# Antibody variants against an acidic surface of a DUF1878 protein

A surface crowded with carboxylates poses a chemical problem: a binder must displace water from charged groups and compensate them for the loss. The site studied here, on a DUF1878 domain-containing protein from Bacillota, consisted of largely acidic helical segments, scattered with basic and nonpolar side chains, beside a loop bearing arginine and tryptophan.

Target sequence: MDSREQITRLENEVRELKTTLEELEFRQDLIFHDSPVNRIIYEYKVTKQQYDKVMDLMDQYREKIENNEKVSHGVFEQKIYDLIPQQSGNYHFVEFLAAAFKEENRWEEVFLTLYSDMPKFKNLKERG

Starting antibody Fv: VH: EVQLVESGGGLVQPGGSLRLSCAASGFTINGRKMNWVRQAPGKGLEWVGQILNKEKGGTTHYAESVKGRFTISRDDSKNSLYLQMNSLKTEDTAVYYCARNGVDNTKGMDYWGQGTTVTVSS VL: DIVMTQTPLSLSVTPGQPASISCKSSQSLYLMEGINLLNWVLQKPGQSPQRLIYEASNRASGVPDRFSGSGSGTDFTLKISRVEAEDVGVYYCMQPLDLITFGQGTKLEIK

Here is the predicted structure of the unmutated complex.
Amino acid sequence: MDSREQITRLENEVRELKTTLEELEFRQDLIFHDSPVNRIIYEYKVTKQQYDKVMDLMDQYREKIENNEKVSHGVFEQKIYDLIPQQSGNYHFVEFLAAAFKEENRWEEVFLTLYSDMPKFKNLKERG
Amino acid sequence: EVQLVESGGGLVQPGGSLRLSCAASGFTINGRKMNWVRQAPGKGLEWVGQILNKEKGGTTHYAESVKGRFTISRDDSKNSLYLQMNSLKTEDTAVYYCARNGVDNTKGMDYWGQGTTVTVSS
Amino acid sequence: DIVMTQTPLSLSVTPGQPASISCKSSQSLYLMEGINLLNWVLQKPGQSPQRLIYEASNRASGVPDRFSGSGSGTDFTLKISRVEAEDVGVYYCMQPLDLITFGQGTKLEIK
């Protein structure tokens, strides 16, 4: 193996180690900063990139609601499955995540708009 | 009619402090990343820093040139953004703009204020 | 930091003629699925900046269709098909991929 090939191999190994370290750091932060959302993110093996995209989606739905655009939980859930394909079709995961956001006072109006008409969530507006 | 109005600029001596405000109207800042961008006289645009919405942790990021001296904060109940500038240097002399980020990272800064002038001079 | 390099830094154009501005980044701005994180911003004389183009090729609301953006990876271009007097100002490219950095600016003047 010539020196250039060895340098390339080592550079790839360093890159892979840095990526692994960032993933471990993210998962460690979820454990250390225990919260309803972080528990869901950890338990359902959501990556940092996927979590960031979910938060962007929540901001997009906030804007839709501010602009009086109609939204539905079915469409929202499908967008979550597209972002987190390892949880595709797991509607319990999406409901748990959205409810956890509301419990932390994050995007409360998005959860209420998407889920308040469902029987098991109808009383959430009253808790206010 | 989205509007951003900066205020609080003025003349200050090196080593001094100044606090800028940005009042937003026509939208609520609570769903948006907010930025400060500055422009020294006769120079180009320089990003100063940003603050994320509370749902994303309210995290701040800064350009290296201002890190440790400037602090960005927001008050969503007043729909306002702030820039606290400490240990000011003459090279901080600029027009300071607040700018709203698009809804996600791909959209850039979609609205800018009119700017407020900061002059750091003996 | 990602360095953004614009050429030319100054451009003088006869009204009605096309103009072209190049922006090169020190790292790829490609994100995924054809999306490149490259913005074009215009600052007209005496005015605050305004967004022209996002995602390399999408015109912001209210931007005339004589403005077009193209490019991918590290090489991007802003074109104005027929320059008008109101197009004078300084054009900046900007990347939001890793923090935020601007190019040096390209001053467009009418000849």

All structures and outcomes were computed rather than measured. Residues were numbered sequentially along each chain, not by an antibody convention. Each mutant was made from, and compared with, the best design up to that point, called the baseline.

## 1. Heavy-chain K56I

Predicted binding worsened with heavy-chain K56I. In the starting design, this CDR-H2 lysine formed salt bridges with target D56 and D59 while lying against target M55 and W107. The mutant could not be placed reliably on the target. Isoleucine offered hydrocarbon surface but no charge, so loss of the salt bridges was a likely cause.

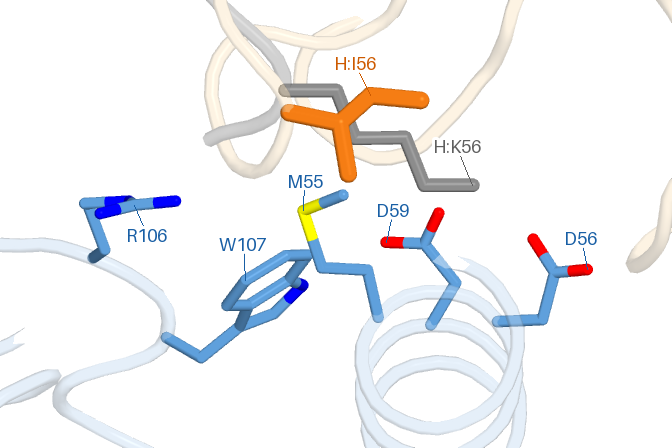
Heavy-chain K56I is overlaid on the baseline pose, with the old side chain gray, the new one orange, and target M55, D56, D59 and W107 blue. Each close-up shows one of several predicted models, with close polar atoms joined by dashes; only those that persist from model to model count as bonds in the text.

## 2. Heavy-chain K56Y

Against the target, heavy-chain K56Y made for a worse predicted binder. Tyrosine could in principle have rested against target M55 and W107 and donated a hydrogen bond, but no dependable pose emerged. Like isoleucine, it could not balance the charge of target D56 and D59, suggesting that bulk was a poor substitute for a cation.

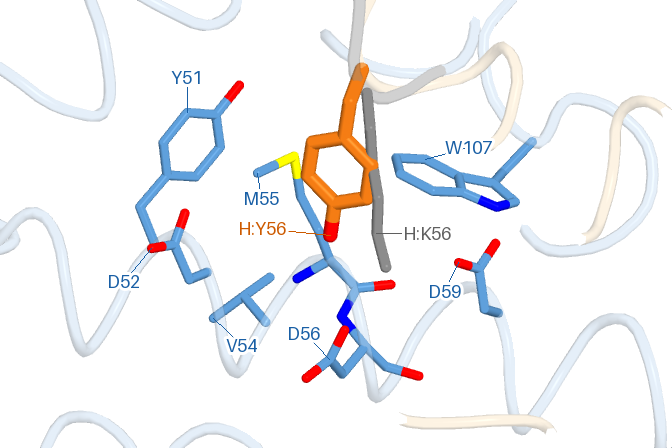
Heavy-chain K56Y is overlaid on the baseline pose near target M55, D56, D59 and W107.

## 3. Heavy-chain G31N and V103K

For heavy-chain G31N with V103K, binding was expected to fall. G31 in CDR-H1 had only grazed target D59 and R62, whereas V103 in CDR-H3 had rested against target Q60 and E63. The mutant's placement was uncertain, and neither substitution could be blamed individually. Adding a positive charge near an acidic helix evidently did not guarantee a predicted gain.

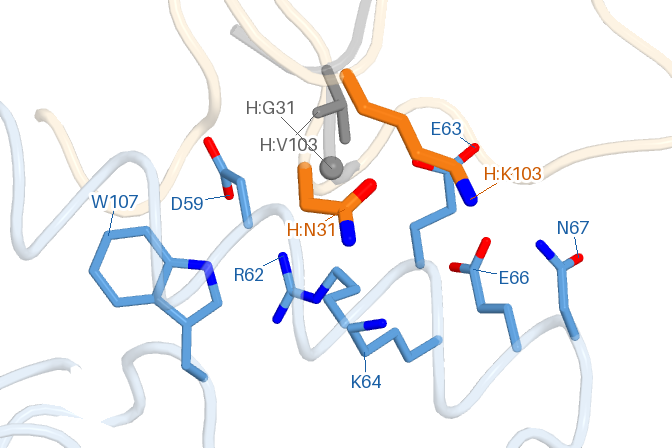
Heavy-chain G31N and V103K are overlaid on the baseline pose near target D59, R62, E63 and E66.

## 4. Heavy-chain K56R and G102S

The mutant carrying heavy-chain K56R and G102S looked like a better binder than the baseline in the model. Arginine kept the salt bridges to target D56 and D59, still lay against target M55, and added a hydrogen bond to that residue's backbone, although contact with target W107 lapsed. Elsewhere, heavy-chain V103 gained contact with target D59, and heavy-chain D104 stopped packing against target D56.

Neither glycine nor serine at CDR-H3 position 102 engaged the target consistently. The contacts thus pointed toward arginine, but an effect of serine on loop shape could not be excluded. Both substitutions were carried forward.

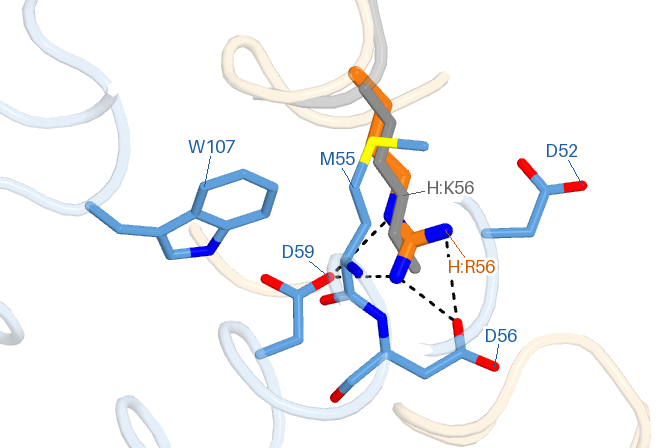
Heavy-chain K56R is shown with target M55, D56, D59 and W107.

## 5. Heavy-chain D104Y and N105A

Computed binding worsened with heavy-chain D104Y and N105A. In CDR-H3, D104 had hydrogen-bonded to target Q60 while sitting near the like charge of target D56, which heavy-chain N105 only brushed. No reliable pose was obtained. Any relief of repulsion was apparently outweighed, perhaps by the bulk of tyrosine, though the two effects were not separated.

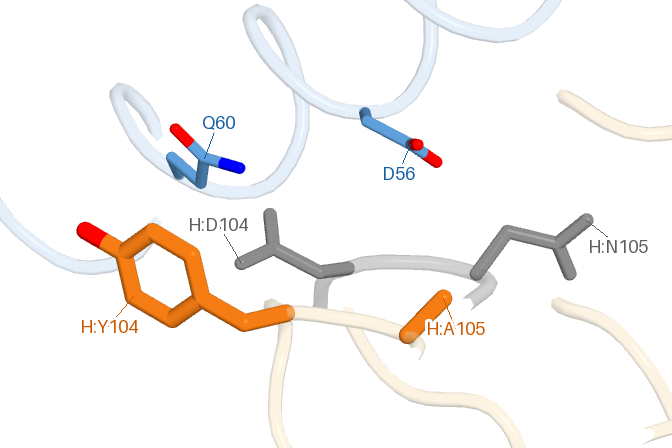
Heavy-chain D104Y and N105A are shown with target D56 and Q60.

## 6. Heavy-chain K54R and R56E

Heavy-chain K54R with R56E made for a far worse predicted binder. In CDR-H2, K54 had hydrogen-bonded to the backbone of target N105, and R56 had paired with target D56 and D59. The mutant's contacts could not be established. K54R preserved charge, whereas R56E put a carboxylate where two target aspartates converged, making repulsion the more plausible explanation.

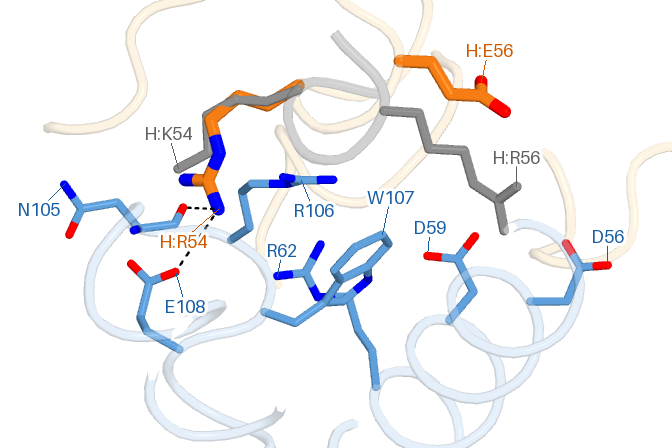
Heavy-chain K54R and R56E are shown with target D56, D59, N105 and W107.

## 7. Heavy-chain E55D

For heavy-chain E55D, the model expected binding to rise sharply. The CDR-H2 glutamate had formed a salt bridge with target R62, hydrogen-bonded through its backbone to target R106, and nestled against target R106 and W107. Aspartate preserved all of this and added a hydrogen bond to the backbone of target W107. Being one methylene shorter apparently let the carboxylate engage the target's helix and loop backbone together. E55D joined the baseline.

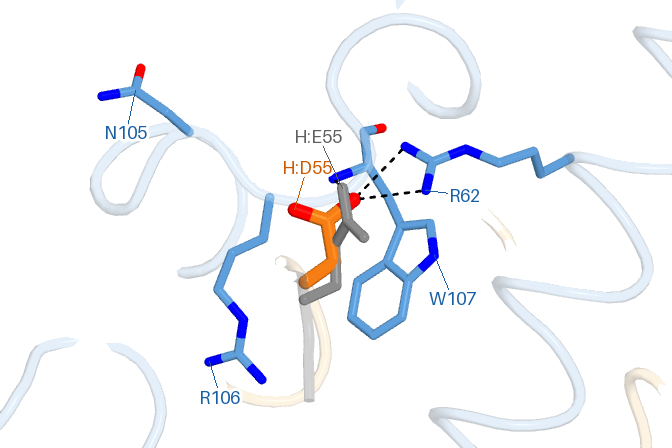
Heavy-chain E55D is shown with target R62, R106 and W107.

## 8. Heavy-chain N53K and V103R

The mutant with heavy-chain N53K and V103R looked far weaker than the baseline in predicted binding. N53 in CDR-H2 had hydrogen-bonded to target D59, and V103 had lain against target D59, Q60 and E63. No trustworthy pose was found. The longer cationic side chains may have been hard to accommodate despite their complementary charge, but their individual effects remained unknown.

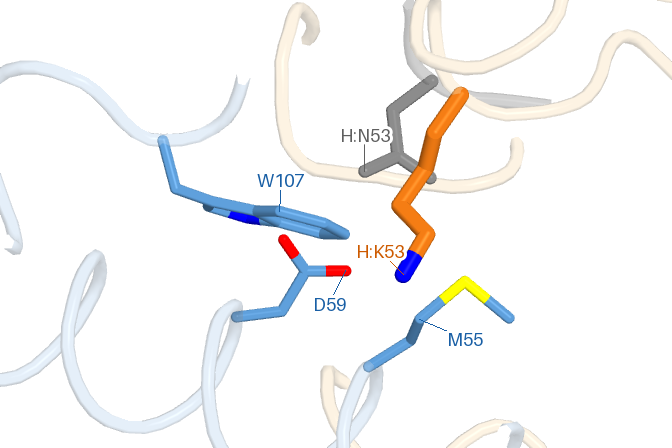
Heavy-chain N53K is overlaid on the baseline pose near target M55, D59 and W107.

## 9. Heavy-chain D55E and N105A

Modelled binding worsened with heavy-chain D55E and N105A. Glutamate retained the salt bridge to target R62 but lost the hydrogen bond to the backbone of target W107. The backbone hydrogen bond from heavy-chain position 105 to target D56 dwindled to a marginal contact, and light-chain M32 no longer rested on target K53. The result agreed with a preference for aspartate at heavy-chain position 55, although N105A may have contributed.

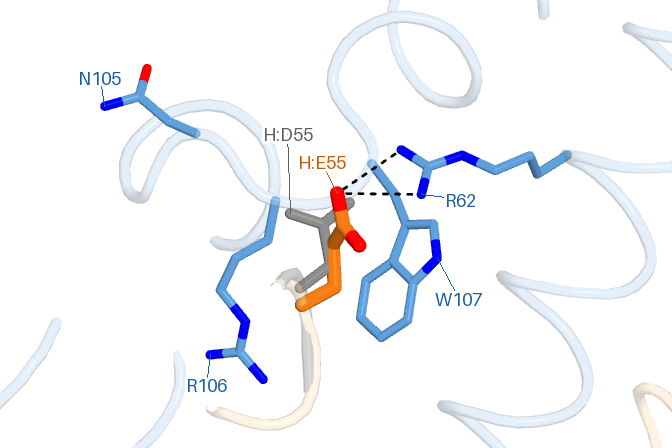
Heavy-chain D55E is shown with target R62, R106 and W107.

## 10. Heavy-chain N30Q and D104Y

Against the target, heavy-chain N30Q with D104Y made for a much poorer predicted binder. The backbone of N30 in CDR-H1 had hydrogen-bonded to target R62, and heavy-chain D104 had bonded to target Q60. As in mutant 5, a design containing D104Y could not be positioned with confidence. This cast suspicion on the large aromatic ring, but a second substitution accompanied it both times.

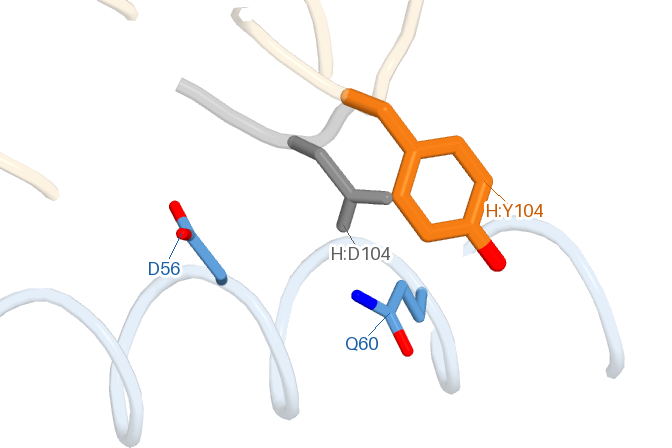
Heavy-chain D104Y is shown with target D56 and Q60.

## 11. Heavy-chain R56K

For heavy-chain R56K, binding was expected to fall steeply. Lysine kept the salt bridges to target D56 and D59 and the contacts with target M55 and W107. It lost the hydrogen bond to the target M55 backbone and the packing against target D56, while light-chain M32 lost contact with target K53. In this baseline, arginine's broad guanidinium group appeared to supply a fit that charge alone did not.

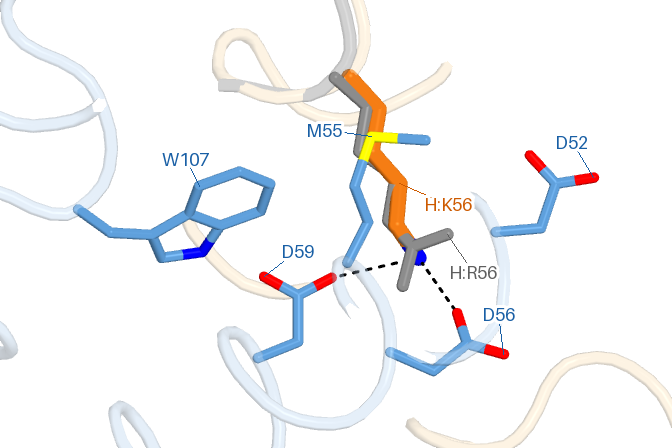
Heavy-chain R56K is shown with target M55, D56, D59 and W107.

## 12. Light-chain L31Y

The light-chain L31Y mutant looked like a better binder than the baseline in the prediction. The CDR-L1 leucine had scarcely reached target Q49, whereas tyrosine lay against target K53 and D56 and hydrogen-bonded to the latter. A ring with a polar tip plausibly suited this charged helical surface.

The pose also shifted. Heavy-chain R56 gained a hydrogen bond to the target D52 backbone, heavy-chain V103 met target R62, and the backbone of heavy-chain D104 bonded to target E63. In exchange, heavy-chain T28 parted from target E66, and heavy-chain R32 lost its salt bridge to target E63. L31Y was carried forward.

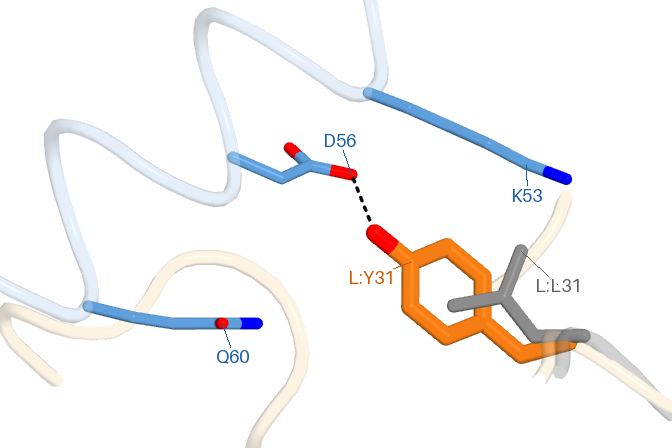
Light-chain L31Y is shown with target K53, D56 and Q60, with the previous binder overlaid on the new pose.

## 13. Heavy-chain R56K

Predicted binding stayed about steady with heavy-chain R56K in the new baseline. Lysine again preserved the salt bridges to target D56 and D59, but gave up arginine's hydrogen bonds to the backbone of target D52 and M55. Heavy-chain N53 gained a hydrogen bond to target D59, and light-chain Y31 lost its packing against target D56. The contrast with mutant 11 suggested that arginine's advantage depended on the surrounding interface. Arginine was retained.

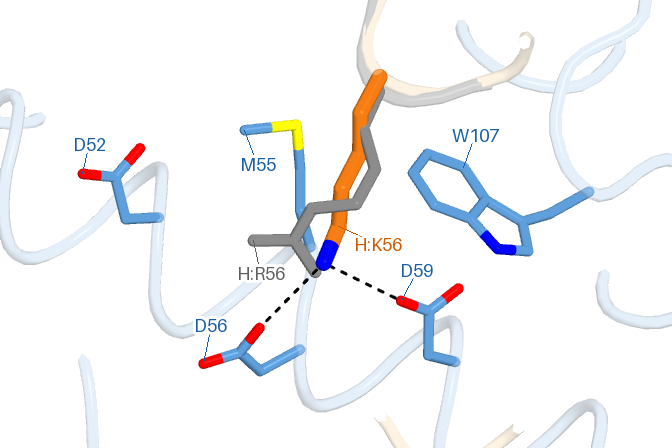
Heavy-chain R56K is shown with target D52, M55, D56 and D59.

## 14. Heavy-chain V103L

Heavy-chain V103L made for an essentially unchanged binder in the model. Leucine kept valine's contacts with target R62 and E63 and extended to target E66. However, heavy-chain T106 and light-chain Y31 stopped packing against target D56, and light-chain E33 lost a salt bridge to target K79. These losses may have offset the extra reach, and valine stayed in the baseline.

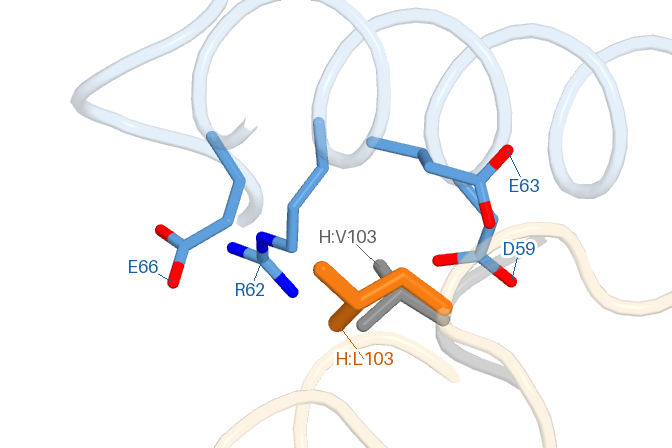
Heavy-chain V103L is shown with target R62, E63 and E66.

## 15. Heavy-chain D104H

For heavy-chain D104H, the model expected a large fall in binding. Aspartate had lain against target Q60 and E63, bonding to E63 through its backbone despite their like charges. Histidine kept only the Q60 contact. Heavy-chain R56 gained packing against target D56 but lost its bond to the target D52 backbone, while heavy-chain V103 and T106 lost contact with target R62 and D56, respectively. The ring probably disturbed how CDR-H3 sat on the helix.

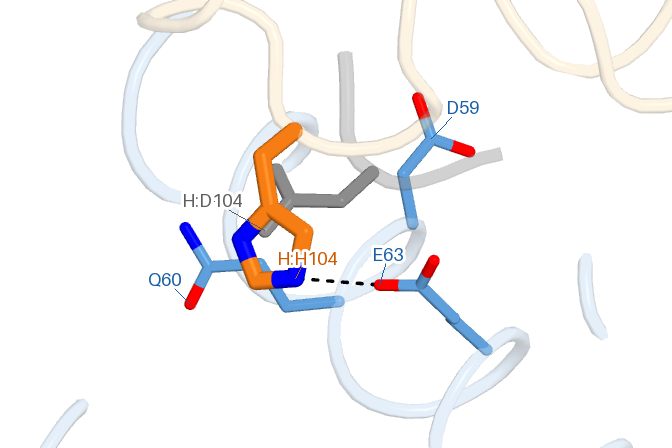
Heavy-chain D104H is shown with target D59, Q60 and E63.

## 16. Heavy-chain D104S

The heavy-chain D104S mutant looked neither better nor worse than the baseline in predicted binding. Serine preserved the contacts with target Q60 and E63, including the backbone hydrogen bond, without the repulsion. Heavy-chain N53, N105 and K107 gained contacts with target D59, D56 and E63, respectively, while heavy-chain T106 lost its contact with target D56. Small size therefore seemed more important here than charge. Aspartate was retained.

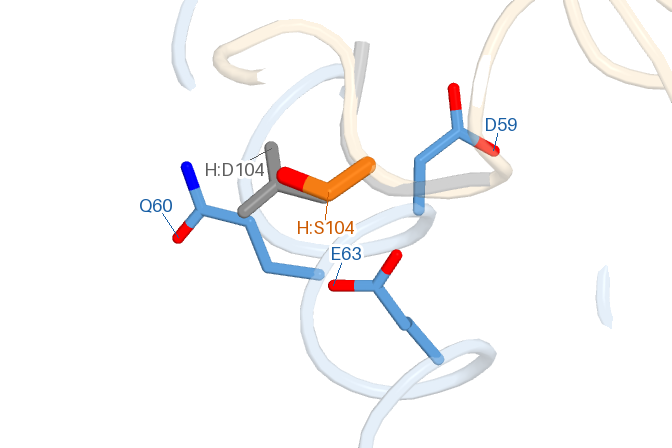
Heavy-chain D104S is shown with target D59, Q60 and E63.

## 17. Heavy-chain G57L and V103L

Predicted binding improved with heavy-chain G57L and V103L. The CDR-H2 glycine had made no persistent contact, but its replacement leaned against target R106, and heavy-chain L103 again spanned target R62, E63 and E66. Heavy-chain N53 and N105 gained hydrogen bonds to target D59, as did heavy-chain T106 to target Q60. Heavy-chain N105 and light-chain Y31 lost theirs to target D56.

Because V103L alone had been neutral on the same baseline, the gain appeared to require G57L, either by itself or in cooperation with V103L. Both were carried forward.

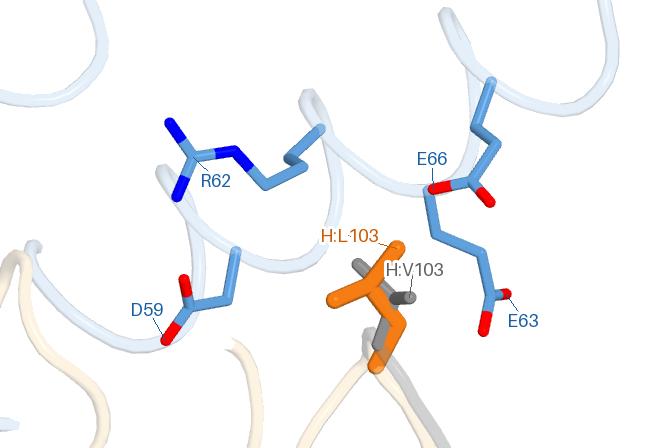
Heavy-chain V103L is shown with target D59, R62, E63 and E66.

## The final design and what the predictions favored

Mutant 17 was the best design, with far better predicted binding than the start and a confidently modelled interface. It combined heavy-chain E55D, K56R, G57L, G102S and V103L with light-chain L31Y.

Final sequence: VH: EVQLVESGGGLVQPGGSLRLSCAASGFTINGRKMNWVRQAPGKGLEWVGQILNKDRLGTTHYAESVKGRFTISRDDSKNSLYLQMNSLKTEDTAVYYCARNSLDNTKGMDYWGQGTTVTVSS VL: DIVMTQTPLSLSVTPGQPASISCKSSQSLYYMEGINLLNWVLQKPGQSPQRLIYEASNRASGVPDRFSGSGSGTDFTLKISRVEAEDVGVYYCMQPLDLITFGQGTKLEIK

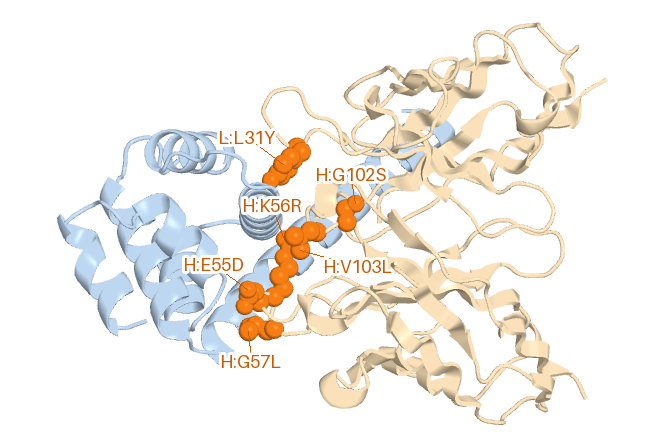
The final complex is shown with the target pale blue, the binder pale orange, and side chains that differ from the start as orange spheres.

In heavy-chain CDR-H2, the predictions favored adjacent opposite charges: a short aspartate at 55 for target R62 and the R106–W107 loop, and a long cation at 56 for target D56 and D59. Arginine was the safer cation, since lysine matched it only after the pose had shifted. Alongside them, heavy-chain N53 bonded to target D59, and heavy-chain L57 covered target R106.

In heavy-chain CDR-H3, they favored an aliphatic residue at 103 and a small polar one, aspartate or serine, at 104. Heavy-chain N105, T106 and K107 supplied polar partners for target D59, Q60 and E63. In the light chain, tyrosine was preferred to leucine at 31 and finally lay against target K53, D56 and Q60, hydrogen-bonding to Q60 and the helix backbone. Light-chain M32 rested against target K79 and L83, and light-chain E33 paired with target K79.

The heavy-chain choices to avoid were neutral or acidic residues at 56, glutamate at 55 and rings at 104. Long cations at 53 and 103 were also disfavored, although only double mutants tested them. Despite the site's acidity, the predictions rewarded well-placed charge and closely fitted side chains over added positive charge.